# Side-chain changes in a minibinder against a gammaproteobacterial immunity protein

The binder covered a largely helical surface of its target, an immunity protein from Gammaproteobacteria. This surface mixed aromatic and aliphatic side chains with acidic and polar ones, and extended onto a strand and a loop. All structures and binding effects described here were predicted by computation, not measured in a laboratory.

Target sequence: MIDFKAMIEKERVYDVVSFFAGCTKGIGYPQLDNFFVRYRFNVVSNGELSKVFDEMLRDGVVNFGNKMLVIKGPNWKEPKFVTEKKYGIS

Starting binder sequence: MTIKELFKELVRDLKAANTEEERQAAIAKAKKKHDKMGKHPLFFDHMARMAQYFVLATRDEPEIDEELLDDVASLIEKVAEAIQELQ

This is the structural model for those sequences.
Amino acid sequence: MIDFKAMIEKERVYDVVSFFAGCTKGIGYPQLDNFFVRYRFNVVSNGELSKVFDEMLRDGVVNFGNKMLVIKGPNWKEPKFVTEKKYGIS
Amino acid sequence: MTIKELFKELVRDLKAANTEEERQAAIAKAKKKHDKMGKHPLFFDHMARMAQYFVLATRDEPEIDEELLDDVASLIEKVAEAIQELQ
């Protein structure tokens, strides 16, 4: 069971977005946004989430798939905390 | 006018825009309407960014997916209600 709250609170916004984009089917952008609204509202309200996400789109780290799905881009790389299997990641 | 209706109007205006000037005009029009609704000021940028991502994510489709638009608009309305409670 993944501790999403701890992951979202402790890791860089960039790395959290990378984690979700790397999940089997990715994540819908509205659901990604809701995770941040729920667990780390300040990065939503101060514009950090959108700024980081725009940079990741521009840099090819993530892409949009069908129906606003956020998926891996060609420059996607596994976040270090995933490789280290933190927060209950297997 | 509801947040859901405002969001959909903004998406439609952004979808129809062909220049950065037209996109900024659509956002400014939505901002003016939003400011009159008595909603939390921090919400507008969130809604506007979601509308921009909707248009970007669907840029290769000639017609708006109305079911997707309605679903996303409903989620935005729930976020508006949650943010309003922070006052």

The 87-residue binder met the target mainly through helices 3 and 4. Each variant was made from the running best, initially the starting design, and ranked against it.

## 1. p.Arg49Lys, p.Ser74Asp and p.Ala82Lys

Binder Arg49, in helix 3, lay against target Ser50 and formed a salt bridge with target Asp54. Ser74 and Ala82, in binder helix 4, made no lasting contact. Together, the changes pushed predicted binding upward and were carried forward.

Lys49 preserved the arginine's contacts and Asp74 stayed off the interface, while Lys82 reached target Val37 and Phe41. Binder His46 also settled against target Asp33. The long Lys82 side chain may have helped by covering nonpolar surface, but its effect was not isolated.

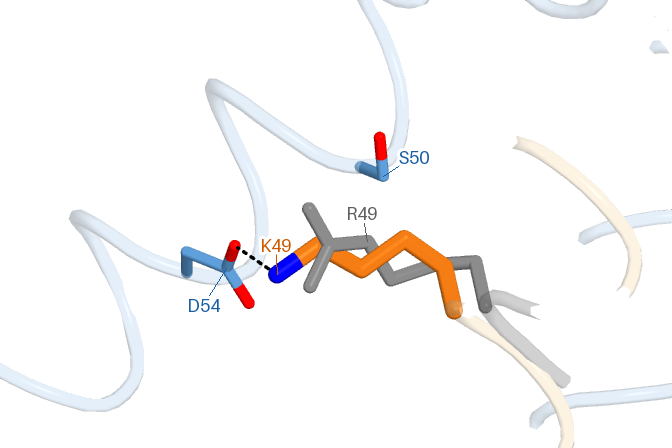
The p.Arg49Lys change, with the old side chain in gray, the new one in orange, and target Ser50 and Asp54 in blue. Here and below, any dashes link polar atoms that lie close in one sampled model; the description keeps to bonds found in a majority of the models.

## 2. p.Leu75Tyr

Leu75, in binder helix 4, touched only target Pro30. Introduced into this binder, tyrosine was a large improvement for predicted binding and was retained.

Tyr75 lay across target Pro30, Asp33 and Asn34, hydrogen bonding to Asp33 and the Asn34 backbone. Its ring probably preserved the nonpolar contact while carrying a hydroxyl to polar groups that leucine could not bond with.

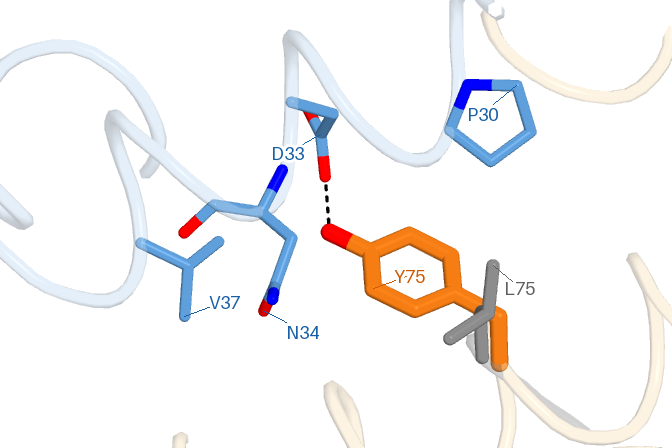
The p.Leu75Tyr change beside target Pro30, Asp33, Asn34 and Val37.

## 3. p.Tyr53Gln and p.Phe54Tyr

In helix 3, binder Tyr53 contacted target Tyr29, Ser50, Phe53, Asp54 and Phe64, hydrogen bonding to Asp54 and the Ser50 backbone. Binder Phe54 touched target Met68. The prediction for this pair was a probable loss in affinity, and it was dropped.

Tyr54 still met target Met68. Gln53 kept target Tyr29, Phe53 and the Asp54 hydrogen bond but lost Ser50 and Phe64. Binder Lys49 also lost its salt bridge, and binder Leu86 left target Phe41. Removing the ring at position 53 seemed the likelier cause.

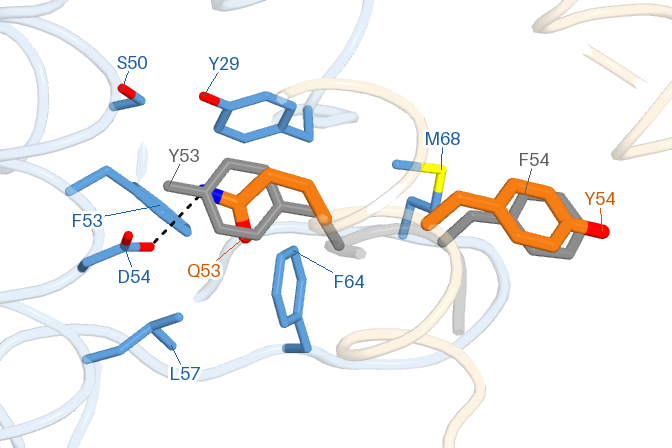
The p.Tyr53Gln and p.Phe54Tyr changes near target Tyr29, Ser50, Phe53, Asp54, Phe64 and Met68.

## 4. p.Leu42Ala, p.Tyr75His and p.Val79His

Binder Leu42, in helix 3, grazed target Ser45. In helix 4, Tyr75 spanned target Pro30, Asp33 and Asn34, and Val79 brushed target Asp33 and Val37. Relative to the running best, the changes weakened the modelled association and were not kept.

Ala42 made no stable contact. Both histidines hydrogen bonded to target Asp33, and His79 also lay against target Val37. However, the bond to the target Asn34 backbone disappeared, and binder Val72 left target Pro30. These losses may have outweighed the gains.

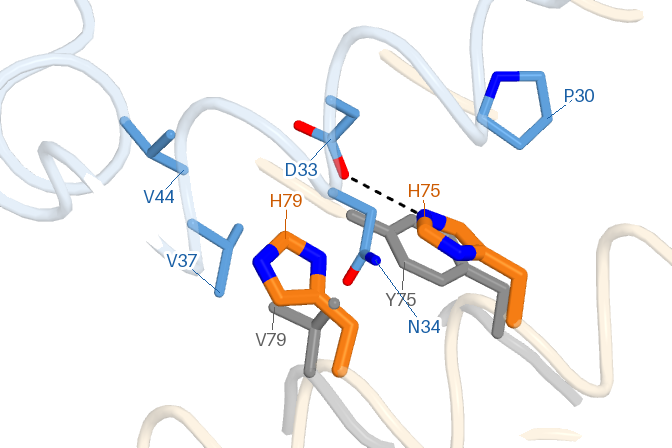
The p.Tyr75His and p.Val79His changes with target Pro30, Asp33, Asn34, Val37 and Val44.

## 5. p.Tyr75Val

Binder Tyr75 covered target Pro30 and hydrogen bonded to Asp33 and Asn34. Valine pushed predicted binding downward, so tyrosine stayed.

Val75 touched only target Pro30, presumably because it was too short to reach farther and had no polar side-chain group.

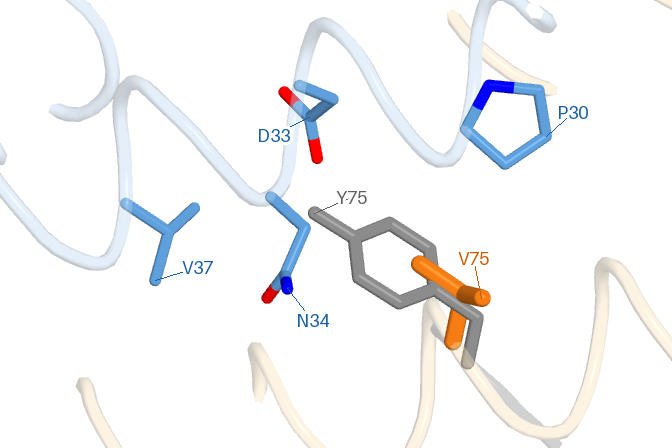
The p.Tyr75Val change beside target Pro30, Asp33, Asn34 and Val37.

## 6. p.Leu42Tyr and p.Tyr75Gln

Binder Leu42 only skimmed target Ser45, whereas Tyr75 engaged target Pro30, Asp33 and Asn34. Introduced together, the changes were a setback for computed binding and were discarded.

Tyr42 contacted target Val44 and Ser45 and hydrogen bonded to the Val44 backbone. Gln75 touched target Pro30 and Asn34 and bonded to Asp33, but not to the Asn34 backbone. A flexible amide probably replaced the ring poorly, although neither change was tested alone.

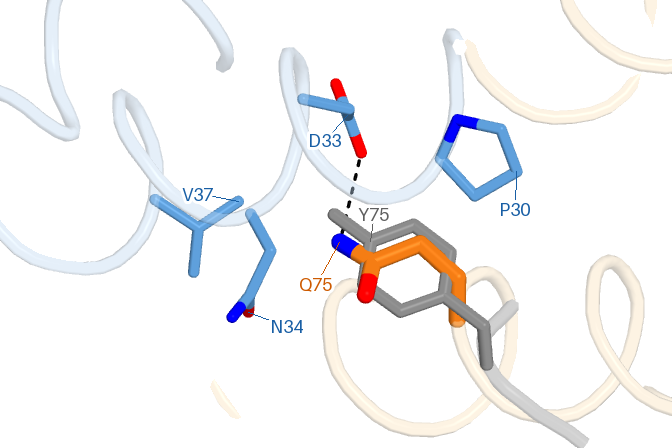
The p.Tyr75Gln change beside target Pro30, Asp33, Asn34 and Val37.

## 7. p.Lys49Glu and p.Ala57Leu

In helix 3, binder Lys49 touched target Ser50 and paired with Asp54, while binder Ala57 sat against target Phe64 and Met68. The predictions pointed to a large loss in affinity, and the running best stood.

Glu49 hydrogen bonded to target Ser50, but the salt bridge was gone. Leu57 added target Tyr29 and Phe53 to its contacts. Target Phe64 now met binder Arg59 and Asp60 instead of Tyr53 and Leu56, and binder Leu68 reached target Met68. Repulsion from target Asp54, crowding by the leucine, or both could have been responsible.

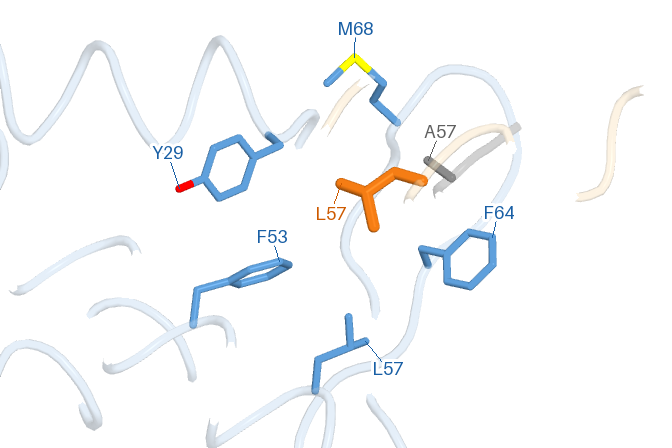
The p.Ala57Leu change among target Tyr29, Phe53, Leu57, Phe64 and Met68.

## 8. p.Tyr75Asn

Binder Tyr75 lay over target Pro30, Asp33 and Asn34. Relative to the running best, asparagine weakened the predicted association and was not adopted.

Asn75 touched target Pro30 and hydrogen bonded to Asn34 but missed Asp33. As the histidine and glutamine variants had suggested, polarity apparently could not replace tyrosine's reach and broad ring.

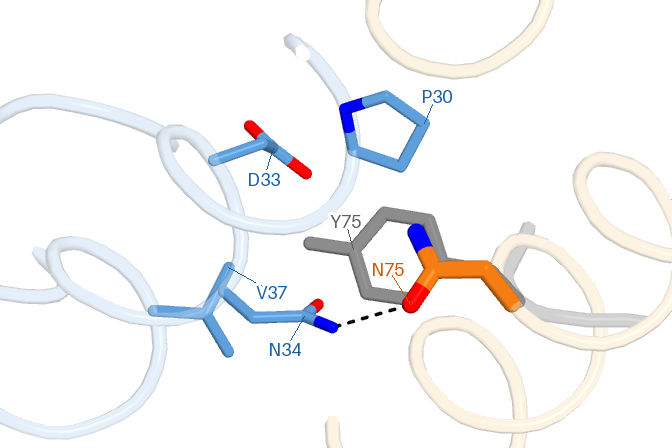
The p.Tyr75Asn change beside target Pro30, Asp33, Asn34 and Val37.

## 9. p.Phe54Trp, p.Leu68Val and p.Leu86Ile

Binder Phe54 touched target Met68, and Leu68 and Leu86, in binder helix 4, met target Lys67 and Phe41, respectively. The changes pushed modelled binding downward and were dropped.

Trp54 and Ile86 kept the same partners, whereas the shorter Val68 lost target Lys67. That loss may have mattered, but a poorer fit at either of the other positions could not be excluded.

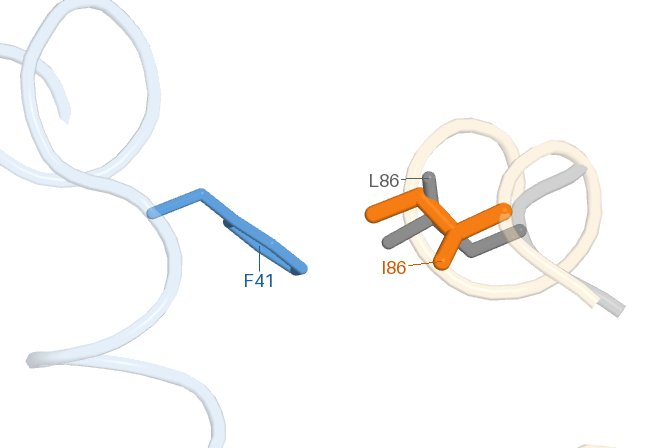
The p.Leu86Ile change next to target Phe41.

## 10. p.Tyr53Gln

Binder Tyr53 sat among target Tyr29, Phe53 and Phe64 and hydrogen bonded to Ser50 and Asp54. Introduced alone, glutamine was a setback for predicted binding, and tyrosine remained.

As in variant 3, Gln53 lost target Ser50 and Phe64, binder Lys49 lost its salt bridge, and binder Leu86 left target Phe41. This single change was therefore enough to produce those losses, suggesting that the ring helped seat the wider interface.

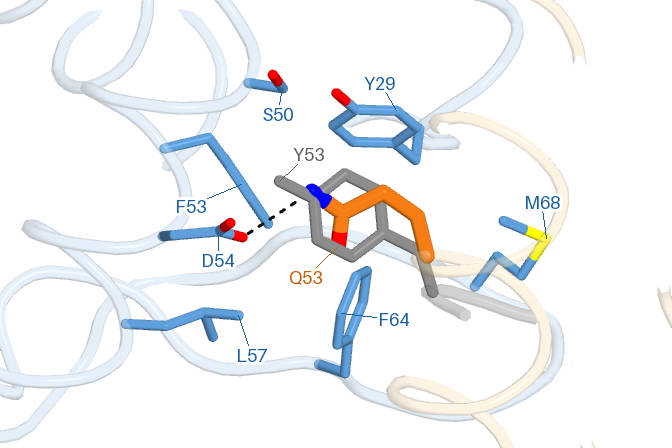
The p.Tyr53Gln change near target Tyr29, Ser50, Phe53, Asp54 and Phe64.

## 11. p.Leu42Phe and p.Ile83Phe

Binder Leu42 grazed target Ser45, and Ile83, in binder helix 4, rested on target Phe41. The computed result indicated a probable gain in affinity, and both changes were carried forward.

Phe42 remained marginal, but Phe83 covered target Phe41, Val44 and Ser45, and binder Val79 closed against target Val37. The broader aromatic surface at position 83 was a plausible explanation, although the changes were not separated.

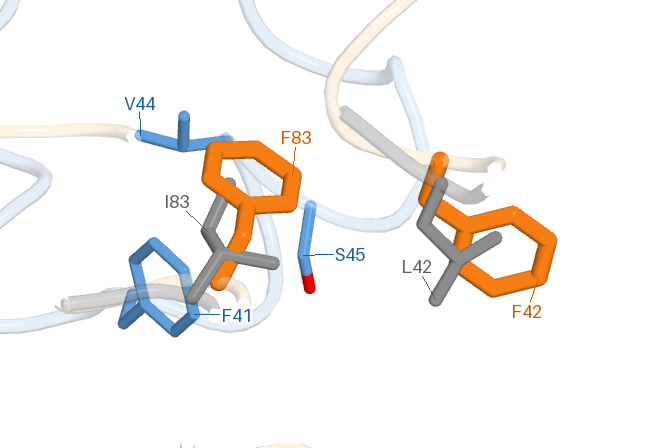
The p.Ile83Phe and p.Leu42Phe changes with target Phe41, Val44 and Ser45.

## 12. p.Val72Trp and p.Phe83Ser

In helix 4, binder Val72 touched target Pro30, and Phe83 covered target Phe41, Val44 and Ser45. Relative to the running best, the pair weakened the modelled association and was discarded.

Trp72 added target Tyr29 and Met68, while Ser83 made no lasting contact. Binder Phe42 settled against target Phe41 and Ser45, and binder His46 against target Asp33. Binder Met50, Leu68 and Val79 lost target Asp33, Lys67 and Val37, respectively. Removing the ring at position 83 was probably costly, though tryptophan's bulk may have contributed.

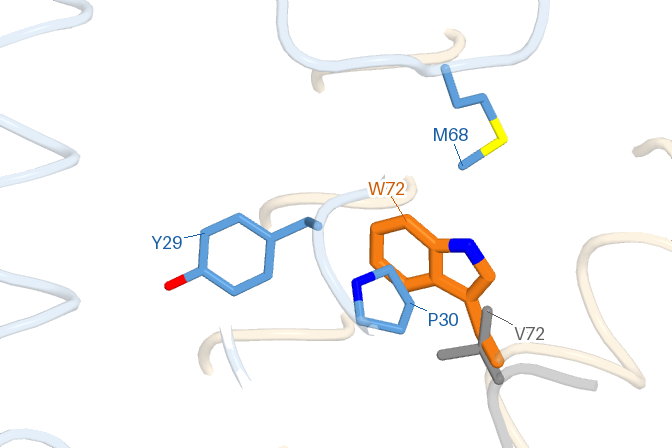
The p.Val72Trp change near target Tyr29, Pro30 and Met68.

## 13. p.Val72Leu

Binder Val72 contacted only target Pro30. Leucine left predicted binding essentially where it was, so valine stayed.

Leu72 also reached target Met68. The position apparently had room for a slightly larger side chain, but the added contact brought no evident benefit.

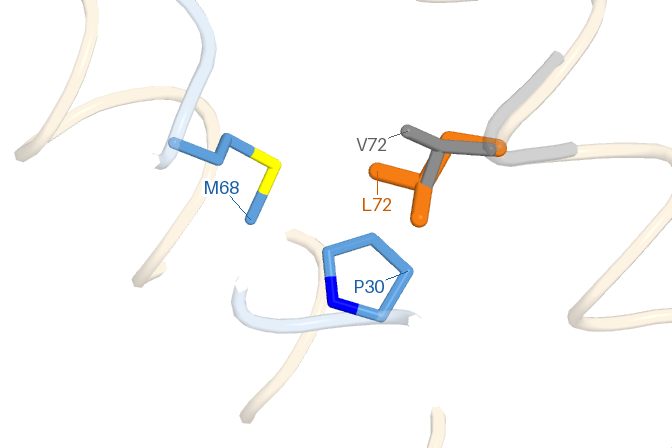
The p.Val72Leu change near target Pro30 and Met68.

## 14. p.Phe83Tyr

Binder Phe83 lay against target Phe41, Val44 and Ser45. Introduced here, tyrosine was neutral for computed binding and was not retained.

Tyr83 kept target Phe41 and Ser45 but lost Val44. Binder Val79 left target Val37, while binder His46 gained contact with target Asp33. The shared ring probably mattered more than the hydroxyl.

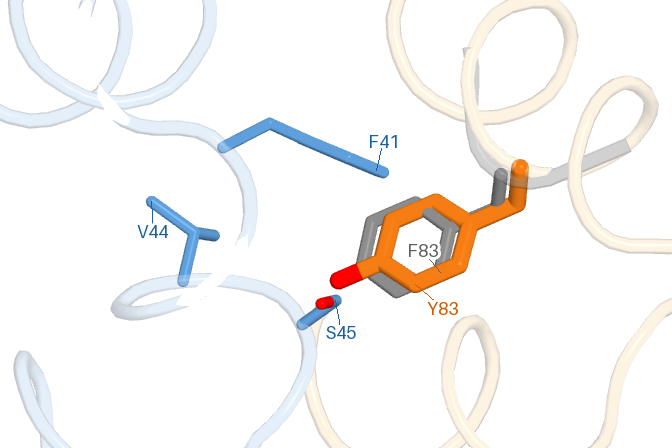
The p.Phe83Tyr change with target Phe41, Val44 and Ser45.

## 15. p.Glu20Pro, p.His34Tyr and p.Glu67Asp

Binder Glu20 and His34, in helix 2, and Glu67, in helix 4, had no consistent target partners. The predictions suggested no real difference in affinity, and the running best was unchanged.

The replacements also stayed off the interface, which likely explained the result.

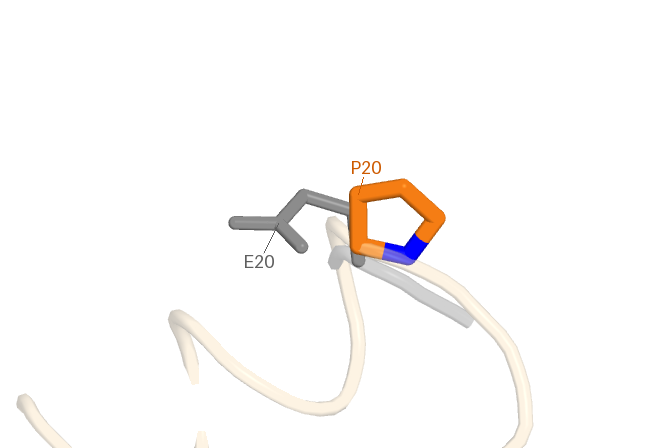
The p.Glu20Pro change, with no target residue near enough to be shown.

## 16. p.Lys39Leu, p.His46Tyr and p.Met47Leu

Binder His46, in helix 3, hydrogen bonded to target Asp33 and touched Val44. Binder Met47 beside it and Lys39 in a loop made no stable contact. Relative to the running best, the changes did not appreciably alter the predicted association and were not kept.

Tyr46 preserved histidine's contacts and also lay against target Asp33, which binder Met50 no longer touched. Neither leucine engaged the target. Tyrosine appeared to serve as a comparable polar ring.

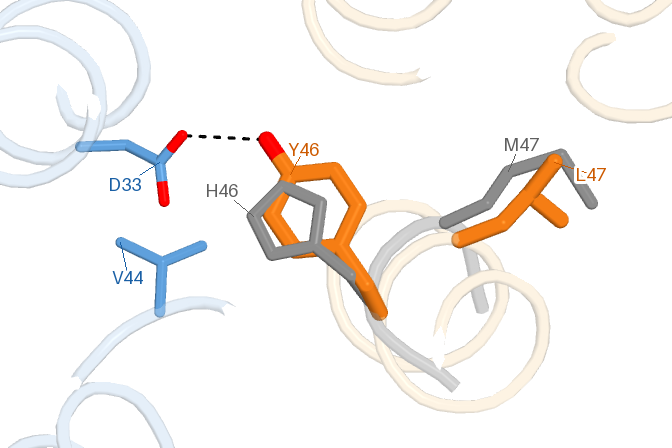
The p.His46Tyr and p.Met47Leu changes with target Asp33 and Val44.

## The final design

Variant 11 was the overall best and ranked far above the start, with a confidently predicted interface. It carried p.Leu42Phe, p.Arg49Lys, p.Ser74Asp, p.Leu75Tyr, p.Ala82Lys and p.Ile83Phe.

Final binder sequence: MTIKELFKELVRDLKAANTEEERQAAIAKAKKKHDKMGKHPFFFDHMAKMAQYFVLATRDEPEIDEELLDDVADYIEKVAEKFQELQ

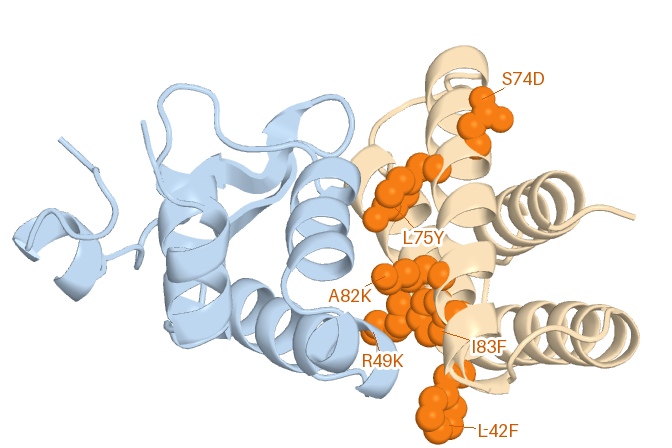
The final complex, with the target in pale blue, the binder in pale orange, and side chains differing from the start as orange spheres.

## What the target wanted from a binder

The predictions favored tyrosine at binder positions 53 and 75, each combining ring contact with hydrogen bonds. Tyr53 sat among target Tyr29, Phe53 and Phe64 and bonded to Ser50 and Asp54, while Tyr75 covered target Pro30 and bonded to Asp33 and Asn34. They also favored phenylalanine or tyrosine at position 83, facing target Phe41. With less certainty, because the changes came in groups, they supported a positive charge at 49 opposite target Asp54, a small residue at 57, a long side chain at 82, leucine at 68 and a hydrogen-bonding ring at 46. Valine and leucine served about equally at 72.

The predictions disfavored smaller replacements for either tyrosine, even polar ones, and the combinations of glutamate at 49 with leucine at 57 and of tryptophan at 72 with serine at 83. New contacts did not make up for losing the key interactions in any of these variants.